A threonine, set in a loop among aromatic and leucine side chains, marked the site we will be looking at. The target was an OmpA family protein from Bacteroidota, possibly just one domain of it, and the binder was a nanobody. Every structure here was modelled, and every verdict on binding was a prediction drawn from those models, not a measurement.

The target sequence: MFCCWIFFAAGFYTLLPESGPELSRLIKTMQENPSVEIRLEGHTENFGSKKEQMKLSKNRVKSVKKYLVEKGKIDEKRIDIIAYGGRYPISDGRTDEERAKNRRVEVRITKDK

The starting nanobody: QVQLQESGGGLVQAGGSLRLSCAASGITGTIIQMAWYRQTPGKQRERIAIIDWLGMTYYVDSVKGRFTISRDDAKNTMYLQMNSLIPEDTAVYYCNLLLQRRGIVRQFWGRGTQVTVSS

Backbone model:
């Protein structure tokens, strides 16, 4: 399904190898459906200063966008980005697994035919 | 234990070229990113070039077009080709590695190599 998540290691914005299958599916979907446009929404754990959280989440969406554009050959005009820092957690972050869920880029379809 | 060994630094005249190497040993897990940083006295260490496990590269504007990062996966070695050097490139250059093992990412640093560009 096409509302998907890309996860990250704590403190990093480098794409992880385990994100490969999801990134490949996203690229294929966008290549096969030229009318699809997306927004990448960046998130972090609620840790550190808000400035650091915003910077990290912004770098995470930039990493995903760069991959889609350069590897996937997707027109950058079809990809919008926004950074939220740690403002919108999807879990309480009490365990390592819960914190990992908050370290994410959400992919939202903003246009399809 | 992961060890990073830089080489290729030295003194060069402005306009010249150098090629830095960073050999990694003791690797357990997956190298997900290799990077070069540089630092001048009194300033924060600056990441200037990245190559990730997908082969994608990033450069800061001050080196874009002059520096090229590359890697040889068979040797666990990365390179920085530095062309058209200017005195402002004078710095200690550090190799950096992100290694993933069992879902945990760890960062490793080399000891640094001095590059000095004379006018």
């Amino acid at each position: 399904m096409f509302c998907c998540w890309i996860f990250f290691a704590a403190g990093f914005y480098t794409l992880l190898p385990e994100s490969g299958p999801e990134l490949s599916r996203l690229i294929k979907t966008m290549q096969e459906n030229p009318s699809v446009e997306i927004r990448l929404e960046g998130h972090t754990e609620n840790f550190g200063s808000k400035k650091e959280q915003m910077k990290l989440s912004k770098n995470r969406v930039k990493s995903v966008k760069k991959y889609l554009v350069e590897k996937g050959k997707i027109d950058e005009k079809r990809i919008d980005i926004i950074a939220y820092g740690g403002r919108y957690p999807i879990s309480d972050g009490r365990t390592d697994e819960e914190r990992a869920k908050n370290r994410r880029v959400e992919v939202r379809i903003t246009k399809d035919k | 234990q992961v060890q990073l060994q830089e080489s290729g630094g030295g003194l060069v005249q402005a306009g010249g070229s150098l090629r830095l190497s960073c050999a990694a040993s003791g690797i357990t897990g997956t190298i997900i990113q290799m990077a070069w940083y540089r630092q001048t006295p009194g300033k924060q260490r600056e990441r200037i070039a990245i190559i990730d496990w997908l082969g994608m590269t990033y450069y800061v504007d001050s080196v874009k077009g002059r520096f090229t990062i590359s890697r040889d996966d068979a040797k666990n070695t990365m390179y920085l080709q530095m062309n058209s050097l200017i005195p402002e490139d004078t710095a200690v250059y550090y190799c950096n590695l992100l290694l993933q093992r069992r879902g945990i990412v760890r960062q490793f640093w080399g000891r640094g190599t001095q590059v000095t560009v004379s006018s």

Numbering ran sequentially along each chain, with no antibody scheme. That threonine was the target's Thr14, in the loop spanning Ala9 to Leu16. Beside it lay two helical stretches, one bearing Pro17, Glu18 and Gly20, the other Ser63, Lys66, Tyr67, Glu70 and Lys71.

Each trial altered the best design so far, which I'll call the working design. Mutations were dropped unless I say they were kept.

## Trial 1: Position 56

Consider Met56 to Asp, in the binder's CDR2, where methionine lay against the target's Lys66, Tyr67 and Glu70. Relative to the working design, predicted affinity fell sharply. The complex could no longer be modelled with confidence. A short, charged side chain probably could not cover that tyrosine ring, and Glu70 may have repelled it.

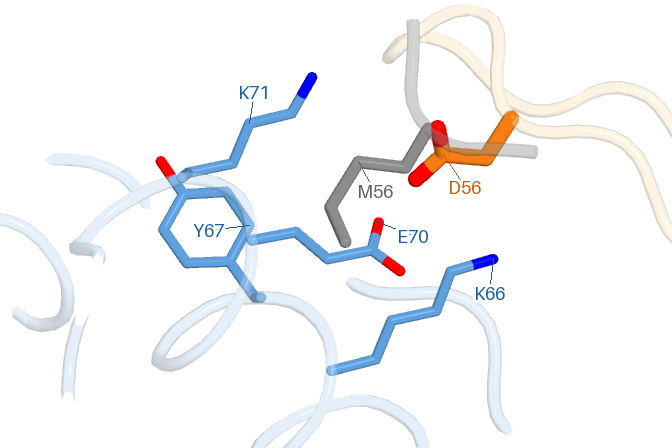
Met56 to Asp near the target's Lys66, Tyr67, Glu70 and Lys71, with the old side chain gray, the new one orange and target residues blue. Each close-up shows one of several predicted models, with close polar atoms joined by dashes; the text goes by what most predictions agree on, which may be fewer bonds.

## Trial 2: Position 32

In CDR1, the binder's Ile32 touched the target's Thr14 and Pro17. When Ile32 to Tyr was introduced, predicted binding improved greatly, and the mutation was kept. Tyrosine rested against the target's Ala9, Phe12, Thr14 and Leu16, and hydrogen-bonded to both the backbone and side chain of Thr14. A ring tipped with a hydroxyl seemed to suit this greasy loop with its polar center, even though the binder's Trp53 let go of the target's Leu15 and Leu16.

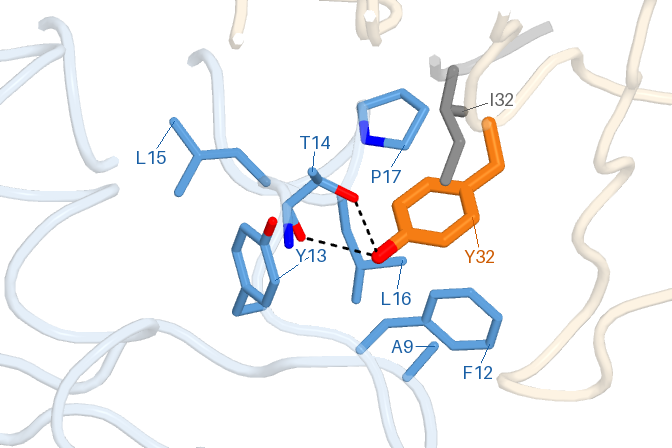
Ile32 to Tyr beside the target's Ala9, Phe12, Thr14, Leu16 and Pro17.

## Trial 3: Position 54

The binder's Leu54, in CDR2, sat among the target's Leu15, Pro17, Gly20 and Tyr67. For predicted binding, Leu54 to Met was highly detrimental. Methionine reached the target's Leu23 but left Pro17 and Gly20, suggesting that a slender chain filled this hollow less well than a broader one.

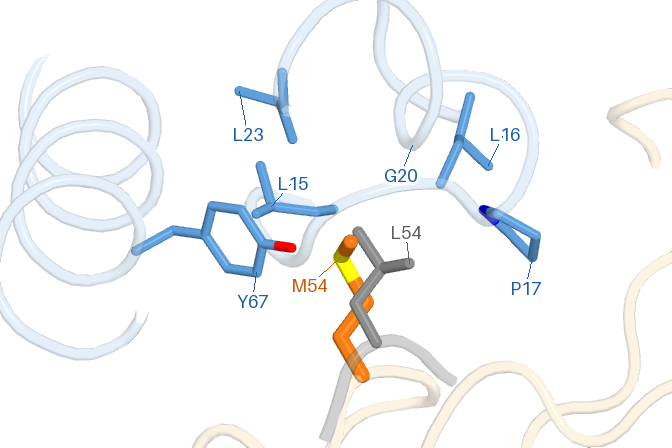
Leu54 to Met among the target's Leu15, Pro17, Gly20, Leu23 and Tyr67.

## Trial 4: Positions 55, 57 and 98

This trial combined Gly55 to Gln and Thr57 to Trp in CDR2 with Leu98 to Val in CDR3. On the target, the glycine grazed Lys71, the threonine's backbone hydrogen-bonded to Lys66, and the leucine touched Phe12. The predicted outcome, against the working design, was a loss. Valine still met Phe12, but glutamine found no stable partner and tryptophan only brushed Lys66. The missing hydrogen bond may have mattered, though no mutation was isolated.

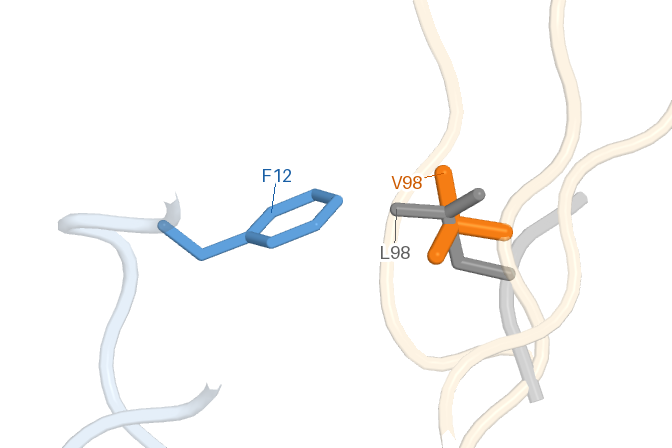
Leu98 to Val next to the target's Phe12.

## Trial 5: Position 58

The binder's Tyr58, in CDR2, leaned on the target's Tyr13, Thr14 and Lys66. The Tyr58 to Met variant was predicted to engage the target far less strongly than the working design did. No reliable binding arrangement emerged. The flat ring had probably bridged loop and helix in a way a flexible chain could not.

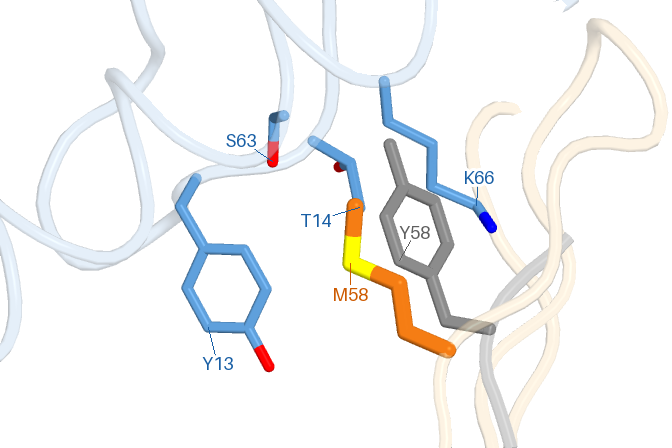
Tyr58 to Met near the target's Tyr13, Thr14, Ser63 and Lys66.

## Trial 6: Position 32

Consider Tyr32 to Leu, replacing the binder's ring that lay along the target loop and hydrogen-bonded to Thr14. Predicted affinity was much lowered. Leucine touched only the target's Pro17, while the binder's Leu54 slipped off Pro17 and Gly20. Hydrophobicity alone was apparently not enough here.

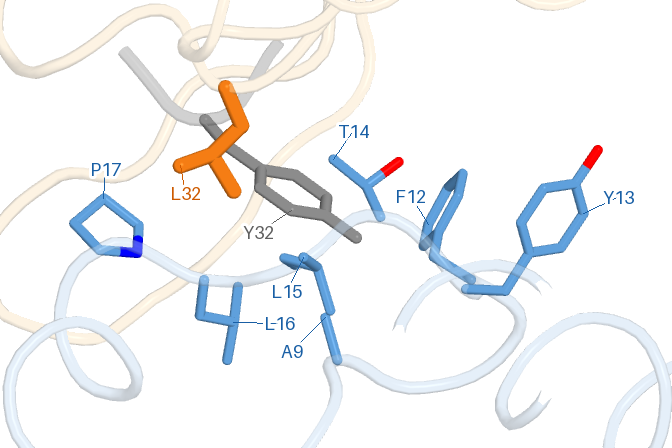
Tyr32 to Leu beside the target's Ala9, Phe12, Thr14, Leu16 and Pro17.

## Trial 7: Positions 32 and 100

The binder's Tyr32 held the target's Thr14, while its CDR3 residue Gln100 touched the target's Leu16 and hydrogen-bonded to Glu18. When Tyr32 to Arg and Gln100 to His were introduced together, predicted binding was severely weakened. The model gave no trustworthy complex. A charge among the loop's nonpolar side chains was a plausible cause, but histidine may have contributed.

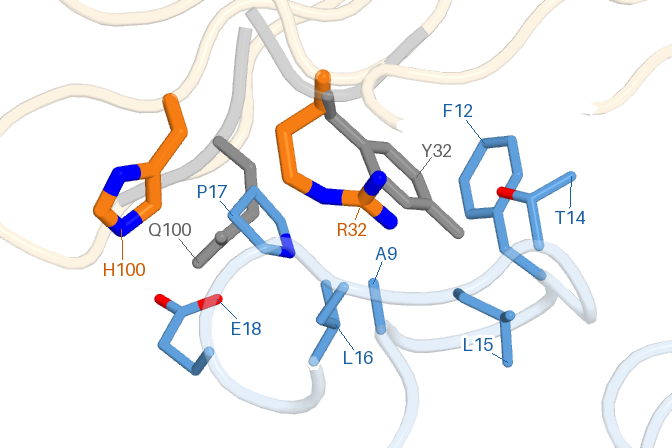
Tyr32 to Arg and Gln100 to His near the target's Phe12, Thr14, Leu16 and Glu18.

## Trial 8: Positions 32, 102 and 105

Here Tyr32 went back to Ile, along with Arg102 to Gly and Val105 to Phe in CDR3. The tyrosine had gripped the target loop, the arginine had no regular partner, and the valine touched the target's Phe12. For predicted binding, the combination was detrimental. Isoleucine met the target's Leu16 and Pro17, phenylalanine met Ala9 and Leu16, and glycine stayed clear. Losing the tyrosine's hydrogen bonds was a likely cost, given trial 2.

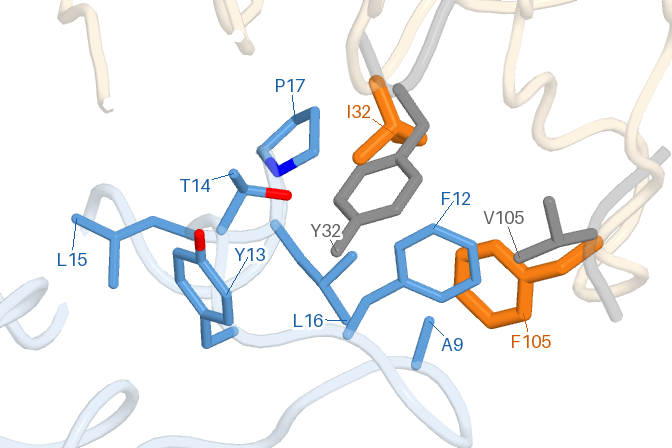
Tyr32 to Ile and Val105 to Phe along the target loop, including Ala9, Phe12, Thr14 and Leu16.

## Trial 9: Positions 56 and 57

Met56 to Leu came paired with Thr57 to His. The binder's methionine covered the target's Lys66, Tyr67, Glu70 and Lys71, and the threonine's backbone bonded to Lys66. The predicted outcome was a gain, and both mutations entered the working design. Both positions retained their contacts, and the binder's Tyr58 added a hydrogen bond to the target's Ser63. Leucine may have offered a firmer nonpolar surface, but the credit belonged to the pair.

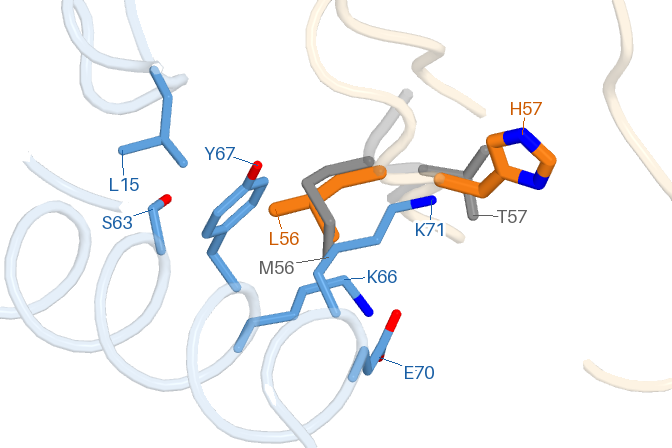
Met56 to Leu and Thr57 to His by the target's Ser63, Lys66, Tyr67, Glu70 and Lys71.

## Trial 10: Position 54

The binder's Leu54 still occupied the hollow formed by the target's Leu15, Pro17, Gly20 and Tyr67. The Leu54 to Trp variant was predicted to bind about as strongly as the working design, and was not kept. Tryptophan preserved that packing and hydrogen-bonded to the backbone of the target's Leu16, while its own backbone bonded to Lys71. The binder's Tyr58 lost its bond to Ser63, perhaps offsetting these additions.

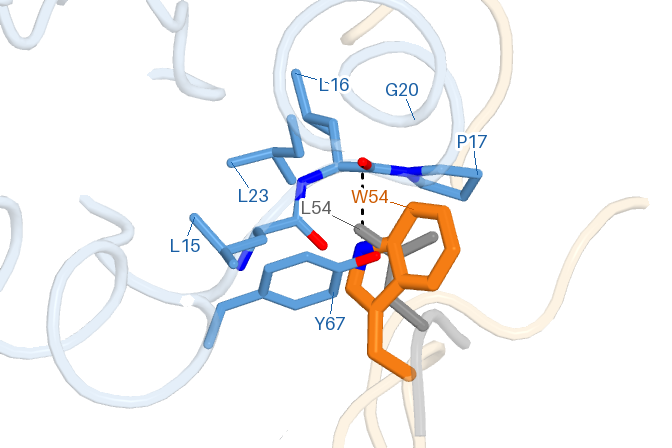
Leu54 to Trp among the target's Leu15, Leu16, Pro17, Gly20 and Tyr67.

## Trial 11: Positions 53 and 103

Consider Trp53 to Leu in CDR2 with Gly103 to Trp in CDR3, where the old residues only skimmed the target's Pro17 and Ala9, respectively. Predicted affinity dropped steeply. Leucine settled on Pro17, but the new tryptophan merely grazed the target's Asp96, Glu97 and Arg103, outside the main site. Its bulk may have disturbed CDR3, since the binder's Gln100 stopped packing against the target's Leu16, though either mutation could have been responsible.

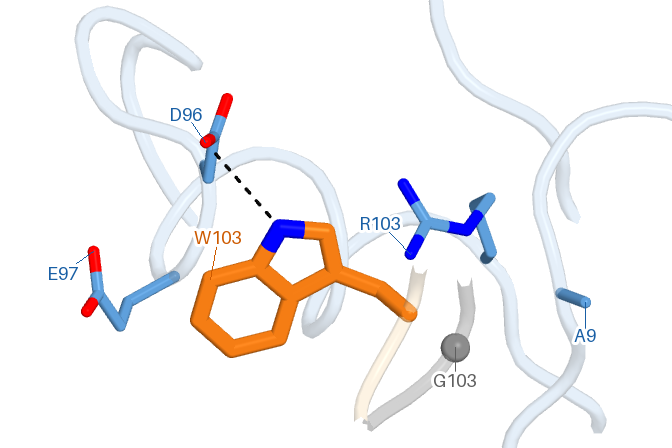
Gly103 to Trp with the target's Ala9, Asp96, Glu97 and Arg103.

## Trial 12: Position 105

The binder's Val105 rested on the target's Phe12. When Val105 to Phe was introduced alone, predicted binding was greatly weakened, and no convincing complex was found. Phenylalanine had been accommodated in trial 8, alongside Ile32, so it may now have competed with the binder's Tyr32 for the same stretch of loop.

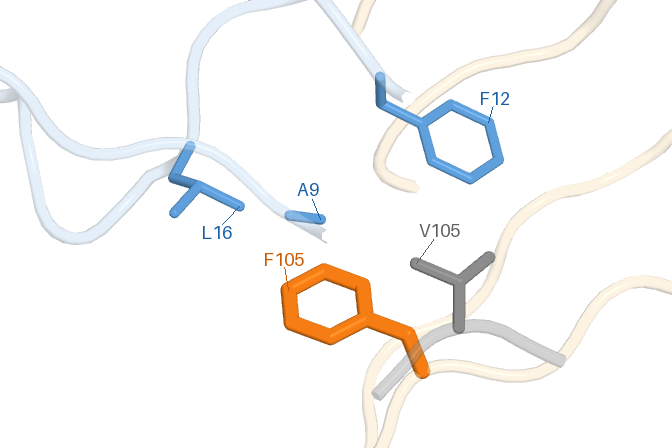
Val105 to Phe near the target's Ala9, Phe12 and Leu16.

## Trial 13: Positions 32 and 55

Tyr32 to Asn was combined with Gly55 to Arg. The binder's tyrosine spanned the target's Phe12, Thr14 and Leu16, and the glycine's backbone now hydrogen-bonded to the target's Lys71. For predicted binding, the pair was strongly detrimental, leaving the binder's placement uncertain. Asparagine likely lacked the ring's reach, and arginine would have brought positive charge near a lysine, but the effects could not be separated.

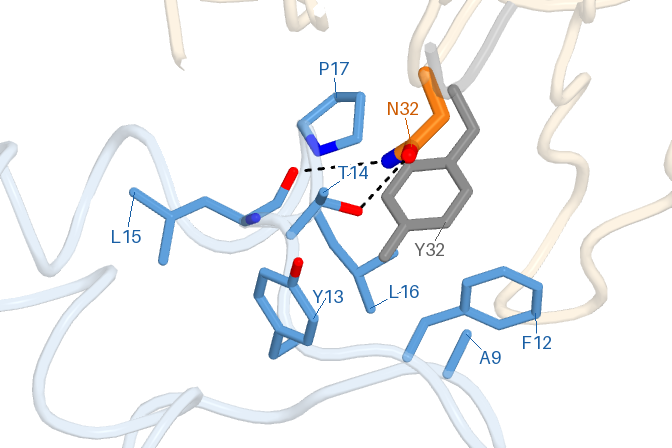
Tyr32 to Asn beside the target's Phe12, Thr14 and Leu16.

## Trial 14: Position 55

Gly55 to Ile changed only the binder residue whose backbone bonded to the target's Lys71. The predicted outcome was a heavy loss, with no dependable model of the complex. Glycine permits tight turns that branched residues resist, so this bend of CDR2 may have needed its flexibility or its small size.

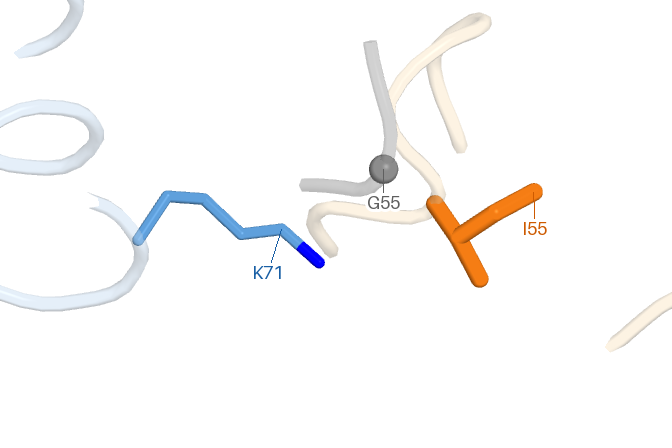
Gly55 to Ile next to the target's Lys71.

## Trial 15: Positions 32 and 55

Tyr32 to Gly and Gly55 to Glu altered the binder's contact points with the target's Thr14 and Lys71. This variant was predicted to engage the target far less strongly, and it could not be placed reliably. Glutamate might have paired with the lysine, but any benefit evidently could not make up for removing the ring and replacing the glycine together.

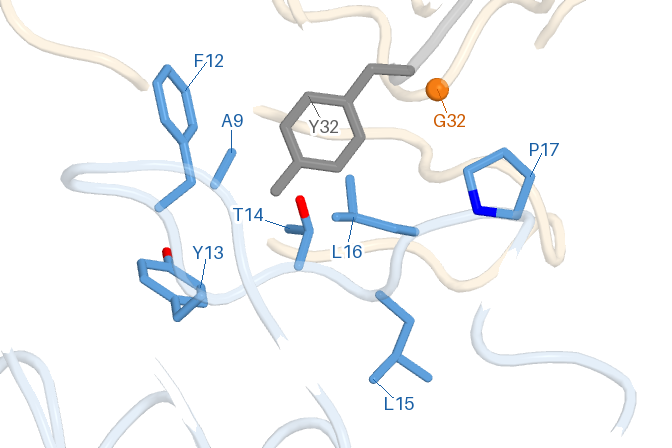
Tyr32 to Gly beside the target's Phe12, Thr14 and Leu16.

## Trial 16: Positions 31, 100 and 103

Consider Ile31 to Tyr in CDR1, with Gln100 to Tyr and Gly103 to Tyr in CDR3. On the target, the isoleucine brushed Pro17, the glutamine touched Leu16 and bonded to Glu18, and the glycine brushed Ala9. Predicted affinity was greatly lowered.

The binder's Tyr31 lay on Pro17, its Tyr100 added Ala9 while still bonding to Glu18, and its Tyr103 reached the target's Glu97 and Ala100. But the binder's Tyr32 lost Phe12 and its hydrogen bonds to Thr14. Together, the new rings seem to have traded central contacts for peripheral ones.

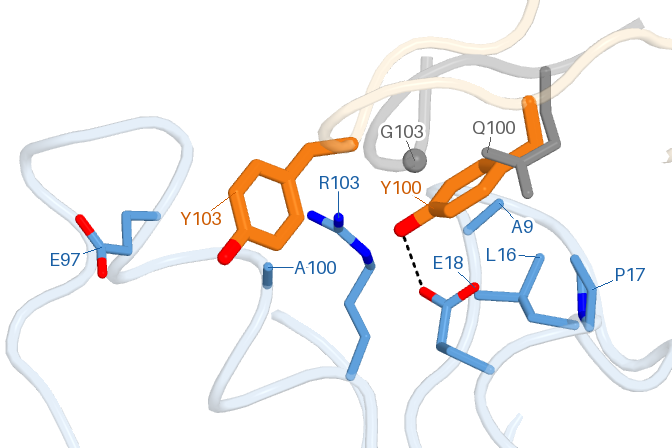
Gln100 to Tyr and Gly103 to Tyr with the target's Ala9, Leu16, Glu18, Glu97 and Ala100.

## Trial 17: Positions 53, 54 and 57

The binder's Trp53 skimmed the target's Pro17, Leu54 filled the adjoining hollow, and the backbone of His57 bonded to the target's Lys66. When Trp53 to Tyr, Leu54 to Trp and His57 to Thr were introduced, predicted binding improved, and all three were kept.

Tyrosine sat properly on Pro17, tryptophan again bonded to the target's Leu16 and Lys71, and threonine held Lys66. Because Trp54 alone had been neutral, the gain needed at least one of the other mutations. Perhaps the smaller ring at 53 let its large neighbor settle.

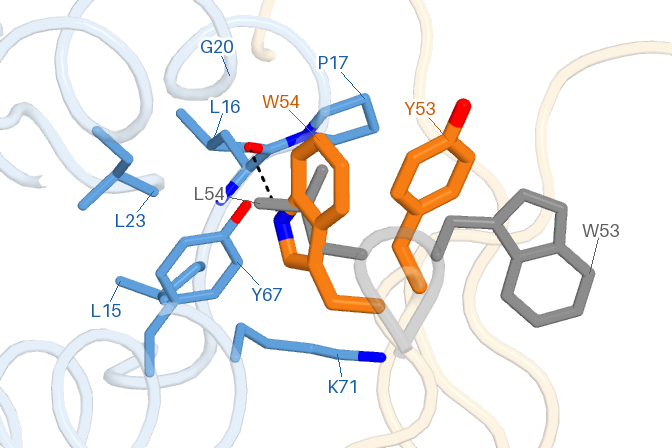
Leu54 to Trp and Trp53 to Tyr among the target's Leu15, Leu16, Pro17, Gly20, Tyr67 and Lys71.

## Trial 18: Position 52

The binder's Asp52, in CDR2, touched the target's Thr14. For predicted binding, Asp52 to Ser was detrimental. Serine still touched Thr14, the binder's Ile50 left the target's Tyr13, and its Tyr58 regained a bond to the target's Ser63. These small shifts did not clearly explain the loss.

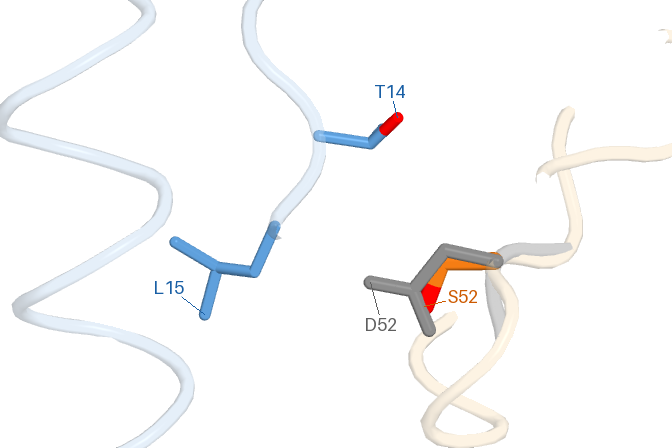
Asp52 to Ser near the target's Thr14 and Leu15.

## What the predictions favored

The best design overall came from trial 17. It carried Ile32 to Tyr, Trp53 to Tyr, Leu54 to Trp and Met56 to Leu, had a confidently modelled interface, and was predicted to bind far better than the starting nanobody.

Its sequence: QVQLQESGGGLVQAGGSLRLSCAASGITGTIYQMAWYRQTPGKQRERIAIIDYWGLTYYVDSVKGRFTISRDDAKNTMYLQMNSLIPEDTAVYYCNLLLQRRGIVRQFWGRGTQVTVSS

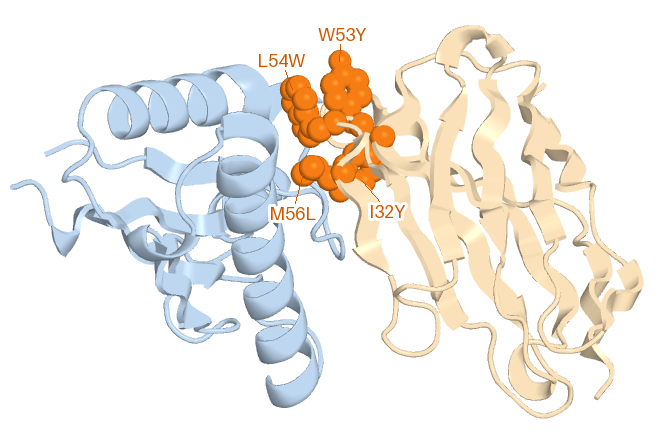
The whole final complex, with the target pale blue, the binder pale orange and side chains that differ from the start as orange spheres.

At the target loop, the predictions favored tyrosine at binder position 32, long enough to cover Phe12 and Leu16 and able to hydrogen-bond to Thr14. Toward the helices, they favored a broad hydrophobic side chain at 54, best as tryptophan in the company of Tyr53 and Thr57. They also favored a nonpolar residue at 56 over the target's Tyr67, and a ring at 58 between its Tyr13 and Lys66.

The binder's Asp52, Gly55 and Val105 were best left alone. Its Gln33, Arg47 and Gln100 supplied hydrogen bonds to the target's Thr14, Tyr13 and Glu18, though none was tested singly.

The things to avoid were replacing Tyr32, placing aspartate at 56 or methionine at 54 or 58, adding a side chain at 55, and loading CDR3 with large rings. Extra contacts did not reliably raise predicted affinity, least of all when they came at the expense of the hold on the target's Thr14.